User: The target is 6-carboxy-5,6,7,8-tetrahydropterin synthase from Cytophagales: MLSITKIFSFEAAHRISNYQGSCSRVHGHSYKIQITVTGKEIGEDDMLIDFKVLKDLVNESVIRQFDHSFILQRNAKNINDFSLLEQRVFWMDYEPTAERMVLWMVTELEKALPVSIYLRKIVLFETETSFVTWESVPHLK

The starting design is a 78-residue minibinder: GEEERRLAEELEDELFELLKEGFRELKRTGDAEGVYDKYWEKAFDIMMKYARKGLDFEIIPPVWIEQKERIEKYVAAE

In silico complex, binder last:
Amino acid sequence: MLSITKIFSFEAAHRISNYQGSCSRVHGHSYKIQITVTGKEIGEDDMLIDFKVLKDLVNESVIRQFDHSFILQRNAKNINDFSLLEQRVFWMDYEPTAERMVLWMVTELEKALPVSIYLRKIVLFETETSFVTWESVPHLK
Amino acid sequence: GEEERRLAEELEDELFELLKEGFRELKRTGDAEGVYDKYWEKAFDIMMKYARKGLDFEIIPPVWIEQKERIEKYVAAE
């Protein structure tokens, strides 16, 4: 099965309000993500999907939302604390753990990809040594 | 503590200098959206530098709001 992977990065800060210790403070990461897509056939242009098209889709759907922003759960404390920076906050319904960020990306990318292209895998590195992987169910291939 | 206060003051100073450059660029180019996005990215990077030094960001200085009028007046007088 032929697949294409493109790598992206973004800078973001978050805090996990229900966690004790240093993770309950705002802190930043240089995130790296690997987005892997597949499809049933190569198109008439001899491509599964143009890398520029994939780049634009991921940038518009994911990167632009997260890059250089505070990623926070929408709750009363966070809304109050960040009221003066609201335009620079990306609000999530859940605590913005790496796991929840990846699941959000899956939802958005599945909406944005052309019907002939399937999302196969996302790998999100929170640090060089810590990453979360999502993979699609094989029968969807 | 006293170290956190010193770091907060340094952060405010760096952001103030950055904002002055941003308003000068705005005056020169008139591209408000582009300038704000560019200088927000720079400000964000500065804030993360201080967060890595241990500054607690529950005390984030609202330099855009508190300093905006001062910076606009300063740049207009140049």
């Amino acid at each position: 099965m032929l697949s294409i992977t493109k790598i992206f990065s973004f800078e973001a800060a978050h805090r996990i309000s229900n966690y004790q210790g240093s993770c309950s403070r705002v802190h930043g990461h240089s995130y790296k993500i690997q987005i892997t897509v597949t499809g049933k056939e190569i198109g008439e242009d001899d491509m599964l999907i143009d890398f520029k098209v994939l780049k634009d889709l991921v940038n518009e759907s994911v990167i632009r939302q997260f890059d250089h922003s505070f990623i926070l759960q929408r709750n009363a404390k966070n809304i109050n604390d960040f009221s003066l920076l609201e335009q620079r906050v990306f609000w999530m319904d859940y605590e913005p753990t790496a796991e929840r960020m990846v699941l959000w990306m899956v939802t958005e990318l599945e909406k944005a990809l052309p019907v002939s292209i399937y999302l196969r895998k996302i790998v999100l590195f929170e640090t060089e040594t810590s990453f979360v992987t999502w993979e699609s169910v094989p029968h969807l291939k | 503590g006293e170290e956190e206060r010193r770091l907060a003051e340094e952060l405010e100073d760096e952001l103030f200098e950055l904002l002055k450059e941003g308003f000068r660029e705005l005056k020169r180019t008139g591209d408000a959206e582009g300038v704000y996005d560019k200088y927000w990215e720079k400000a964000f990077d500065i804030m993360m530098k201080y967060a890595r030094k241990g500054l607690d960001f529950e005390i984030i200085p609202p330099v855009w709001i508190e300093q905006k009028e001062r910076i606009e007046k300063y740049v207009a007088a140049e």

How does it sit on the target?

Reply: All structures and binding effects described here are computed, not measured. On the binder's second helix, Trp40 hydrogen-bonds to the backbone of target His68 and lies against Phe70, Leu85 and Arg88. Binder Glu41, Phe44 and Asp45 also meet His68, while Asp37 pairs with target Arg88 and Met48 touches target Ala13. In the following loop, Asp56 pairs with target Arg25. On the third helix, Phe57 rests on target Val26, and Pro62 and Ile65 on target Leu84.

User: Binder Glu41 touches target His68 and sits near Asp67. Is E41K bad news for binding?

Reply: No, it is predicted to be good news, and this becomes the working design. Lys41 still touches His68, and the benefit probably comes from removing a negative charge beside Asp67. Elsewhere, binder Trp64 reaches target Leu85, and binder Asp37 loses its salt bridge.

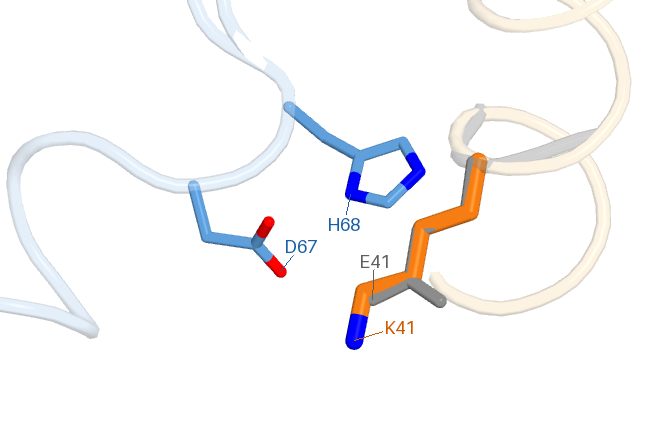
E41K beside target Asp67 and His68, with the old side chain gray, the new one orange and target residues blue. Throughout, dashed lines are the polar contacts of just the one model drawn; the text counts only contacts that most of the models share.

User: Binder Phe44 lies against target Glu11, Ala12, Ala13, His68, Ser69 and Phe70. Is F44I a neutral change?

Reply: No, it is predicted to be highly detrimental, so Phe44 stays. The variant has no reliable placement on the target. A shorter, branched side chain may be unable to cover this patch as a flat ring does.

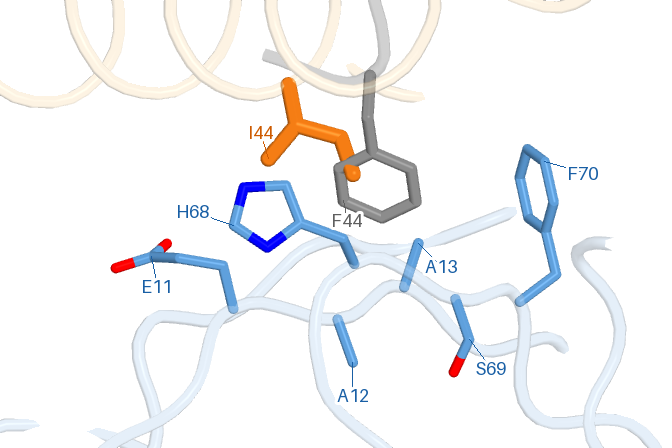
F44I with target Glu11 to Ala13 and His68 to Phe70.

User: What does F44A, on that same patch, do to binding?

Reply: It greatly weakens predicted binding and is dropped. The bound arrangement is uncertain, but removing the ring presumably leaves a gap.

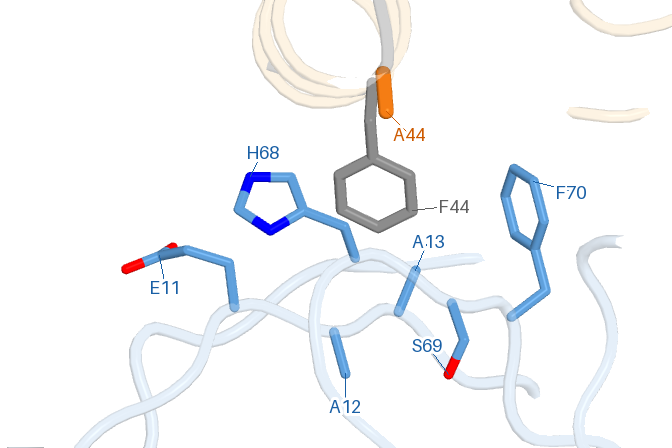
F44A laid onto the earlier design's pose, near target Ala13, His68 and Phe70.

User: Is it bad news to swap that ring for a long, charged side chain, with F44R?

Reply: Yes, very bad news in the predictions, and Phe44 remains. No dependable complex emerges, perhaps because burying a charge against the target's alanines and Phe70 is costly.

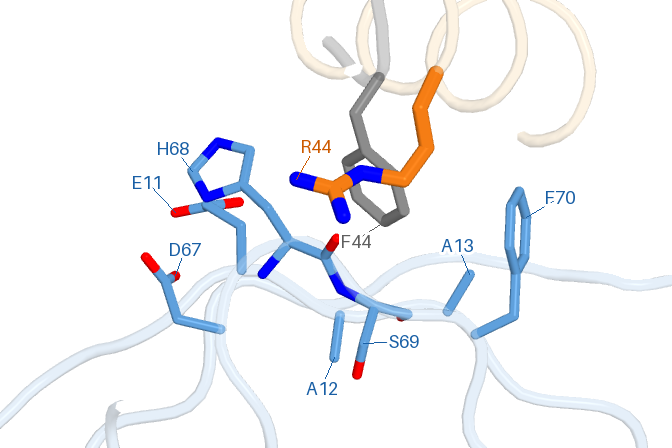
F44R laid onto the earlier design's pose, near target Ala13, Asp67, His68 and Phe70.

User: Binder Ala51, on the second helix, only grazes target Val26. Is A51M neutral?

Reply: No, it is computed to be beneficial and joins the working design. Met51 settles against Val26, suggesting that its length bridges a gap to this nonpolar loop residue. Binder Phe57 and Pro61 also gain contact with target Leu85 and Leu84 respectively, though polar links to target Arg25 and Lys77 are lost.

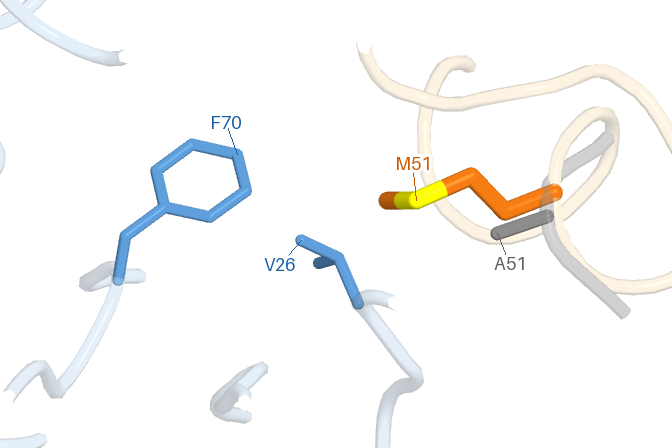
A51M with target Val26 and Phe70.

User: Binder Tyr36, on the same helix, leans on target Arg88. What does Y36G do?

Reply: It strengthens predicted binding and is carried forward. Gly36 makes no lasting contact with the target, so the contacts do not explain the gain.

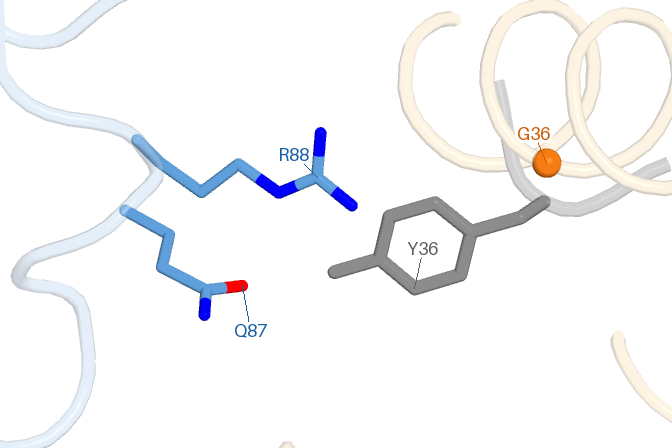
Y36G with target Gln87 and Arg88.

User: Binder Phe44 now covers target Ala12, Ala13 and His68 to Phe70. Is F44M bad news?

Reply: Yes, modelled binding falls sharply, so the ring stays. Met44 keeps those contacts except Ala12, and binder Met48 shifts off target Ala13 and Phe70. Being nonpolar seems insufficient here without the ring's breadth and rigidity.

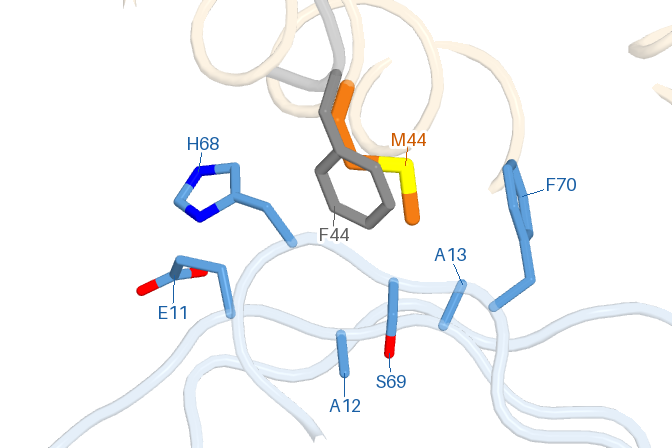
F44M with target Ala12, Ala13, His68 and Phe70.

User: Binder Lys41 touches target His68 and by this step forms a salt bridge with Asp67. Is K41Q neutral?

Reply: No, it is predicted to be detrimental, and Lys41 is kept. Gln41 touches His68 but lacks the salt bridge. Since lysine outranks both glutamate and glutamine, positive charge likely suits this spot.

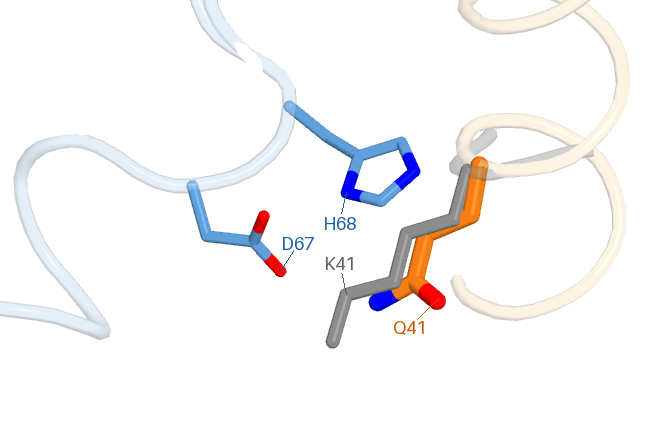
K41Q with target Asp67 and His68.

User: Binder Pro62 rests on target Leu84. What does P62Y do to binding?

Reply: It weakens computed binding and is set aside. Tyr62 still meets Leu84, but binder Phe57 leaves target Leu85 and binder Lys41 loses its salt bridge. The bulkier residue may shift how the binder sits.

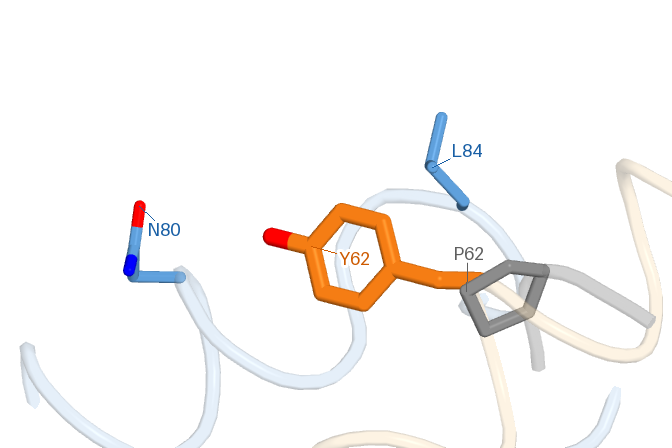
P62Y with target Asn80 and Leu84.

User: Binder Met51 lies against target Val26. Is going back with M51A bad news?

Reply: Yes, the predicted loss is large, so Met51 stays. Alanine hardly reaches Val26, and binder Pro61 and Pro62 come away from target Leu84. This supports the idea that position 51 needs reach.

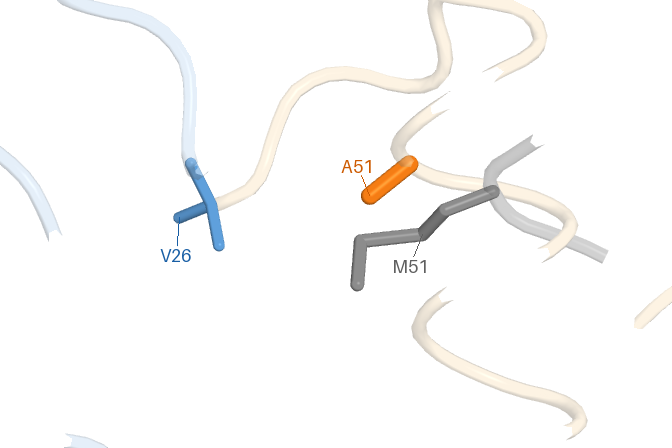
M51A with target Val26.

User: Binder Phe57 contacts target Val26, Phe70, Phe82 and Leu85. Is F57I neutral?

Reply: Yes, about neutral in the predictions, and the working design keeps Phe57. Ile57 holds on to target Phe70 and Phe82 while trading Val26 and Leu85 for Arg15 and His27. The new contacts may offset the lost ones.

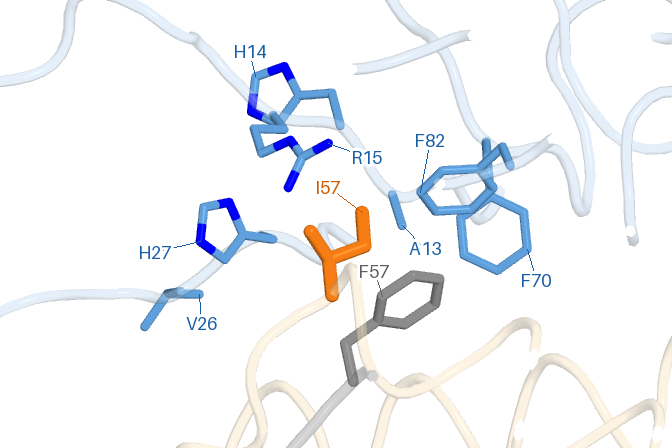
F57I with target Arg15, Val26, His27, Phe70 and Phe82.

User: What does F44E do, replacing the binder's ring against target Ala12, Ala13 and His68 to Phe70?

Reply: It severely weakens predicted binding and is not kept. Where this variant sits is unclear. An acid is probably hard to bury here, especially near target Glu11.

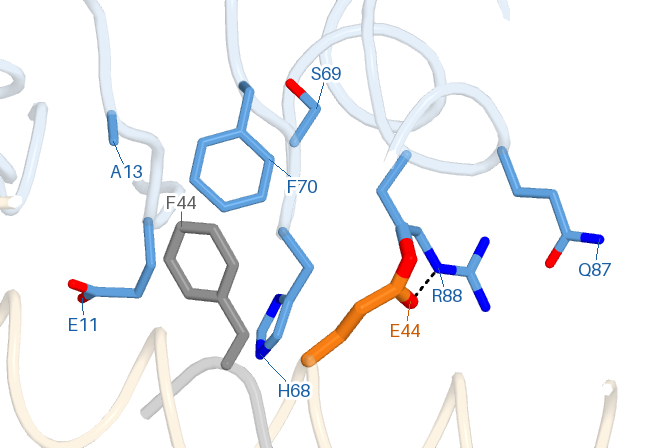
F44E with target Glu11, Ala13, His68 and Phe70.

User: Binder Pro62 still touches target Leu84. Is P62D bad news?

Reply: Yes, binding is expected to weaken, so Pro62 remains. Asp62 only brushes Leu84. As tyrosine also fares worse, this spot may prefer something both compact and nonpolar.

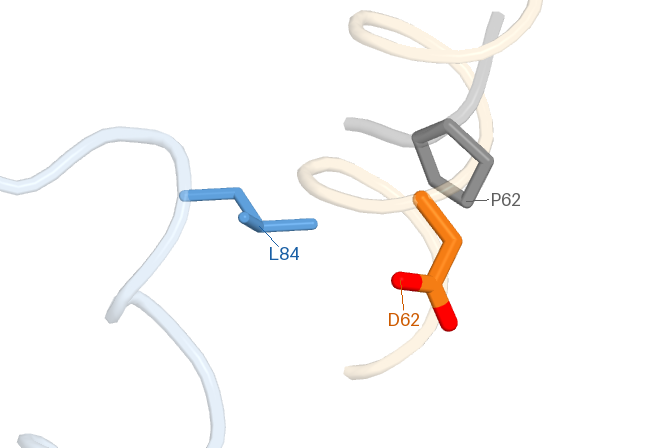
P62D with target Leu84.

User: Its neighbor, binder Pro61, touches target Leu84 and Leu85. Is P61Q neutral?

Reply: No, it is predicted to be beneficial and enters the working design. Gln61 keeps Leu85 and hydrogen-bonds to the backbone of target Asp81, which proline's side chain cannot do. That bond, with a salt bridge regained between binder Asp56 and target Arg25, plausibly outweighs the Leu84 contact lost at binder positions 61 and 62.

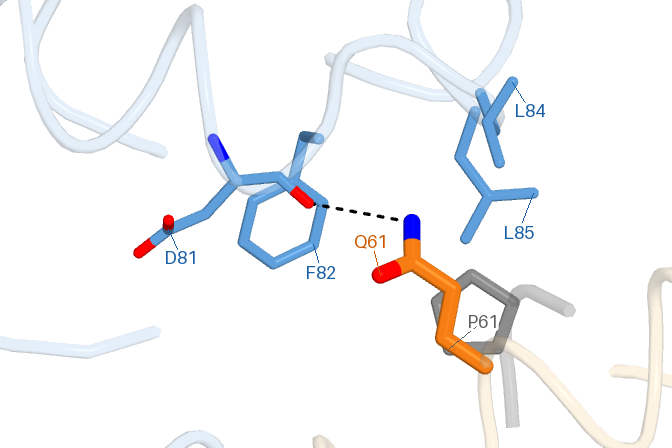
P61Q with target Asp81, Phe82, Leu84 and Leu85.

User: Binder Lys42, on the second helix, has no consistent target contact. What does K42P do?

Reply: It weakens modelled binding and is dropped. Pro42 has no such contact either, so the cause may be indirect: proline tends to disrupt the middle of a helix, and this helix carries Trp40, Lys41 and Phe44.

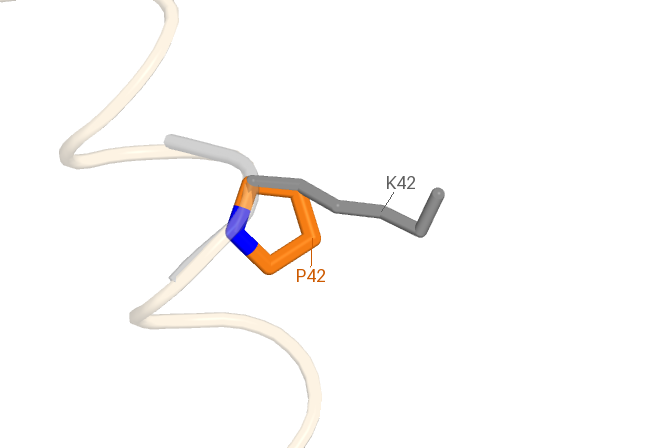
K42P, with no target residue close enough to be drawn.

User: Binder Phe44 again spans target Glu11 to Ala13 and His68 to Phe70. Is F44T bad news?

Reply: Yes, predicted binding is far weaker, and Phe44 stays. Thr44 reaches only His68. Binder Met48 moves onto target Glu11 to Ala13, but apparently cannot stand in for the ring.

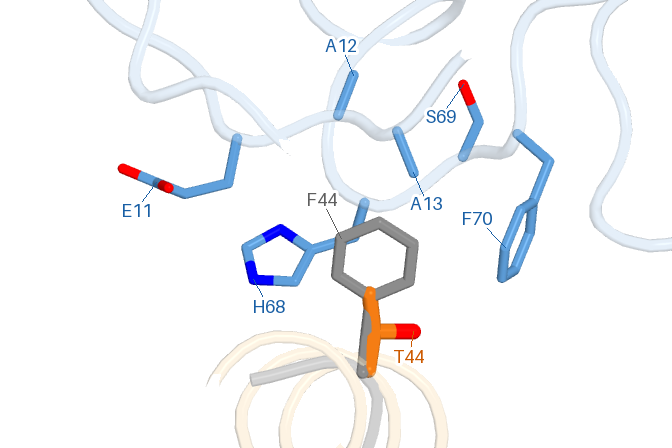
F44T with target Glu11 to Ala13 and His68 to Phe70.

User: Which design comes out best overall?

Reply: The one combining Y36G, E41K, A51M and P61Q: GEEERRLAEELEDELFELLKEGFRELKRTGDAEGVGDKYWKKAFDIMMKYMRKGLDFEIIQPVWIEQKERIEKYVAAE

It is predicted to bind far better than the start, and its interface is modelled with confidence.

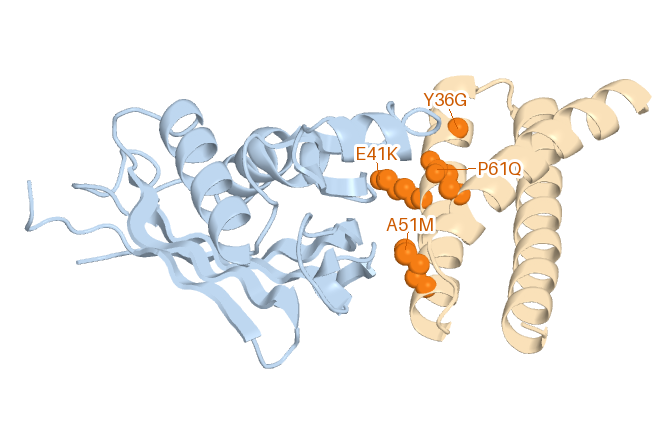
The whole final complex, with the target pale blue, the binder pale orange and side chains that differ from the start as orange spheres.

User: What does this target want from a binder?

Reply: Above all, the predictions favor phenylalanine at binder position 44, spread over the target's Ala12, Ala13, His68 and Phe70. They also favor a positive charge at 41 beside target Asp67, a long nonpolar side chain at 51 against target Val26, and a hydrogen-bonding glutamine at 61 near target Asp81. Position 57 accepts either phenylalanine or isoleucine, and glycine outranks tyrosine at 36 for unclear reasons. Binder Trp40, Asp45, Met48, Asp56 and Ile65 also line the interface, though no step tests them.

The predictions argue against replacing the ring at 44, even with another nonpolar side chain, or shortening 51 to alanine. They also disfavor glutamate or glutamine at 41, a bulky or acidic residue at 62, and proline within the second helix at 42.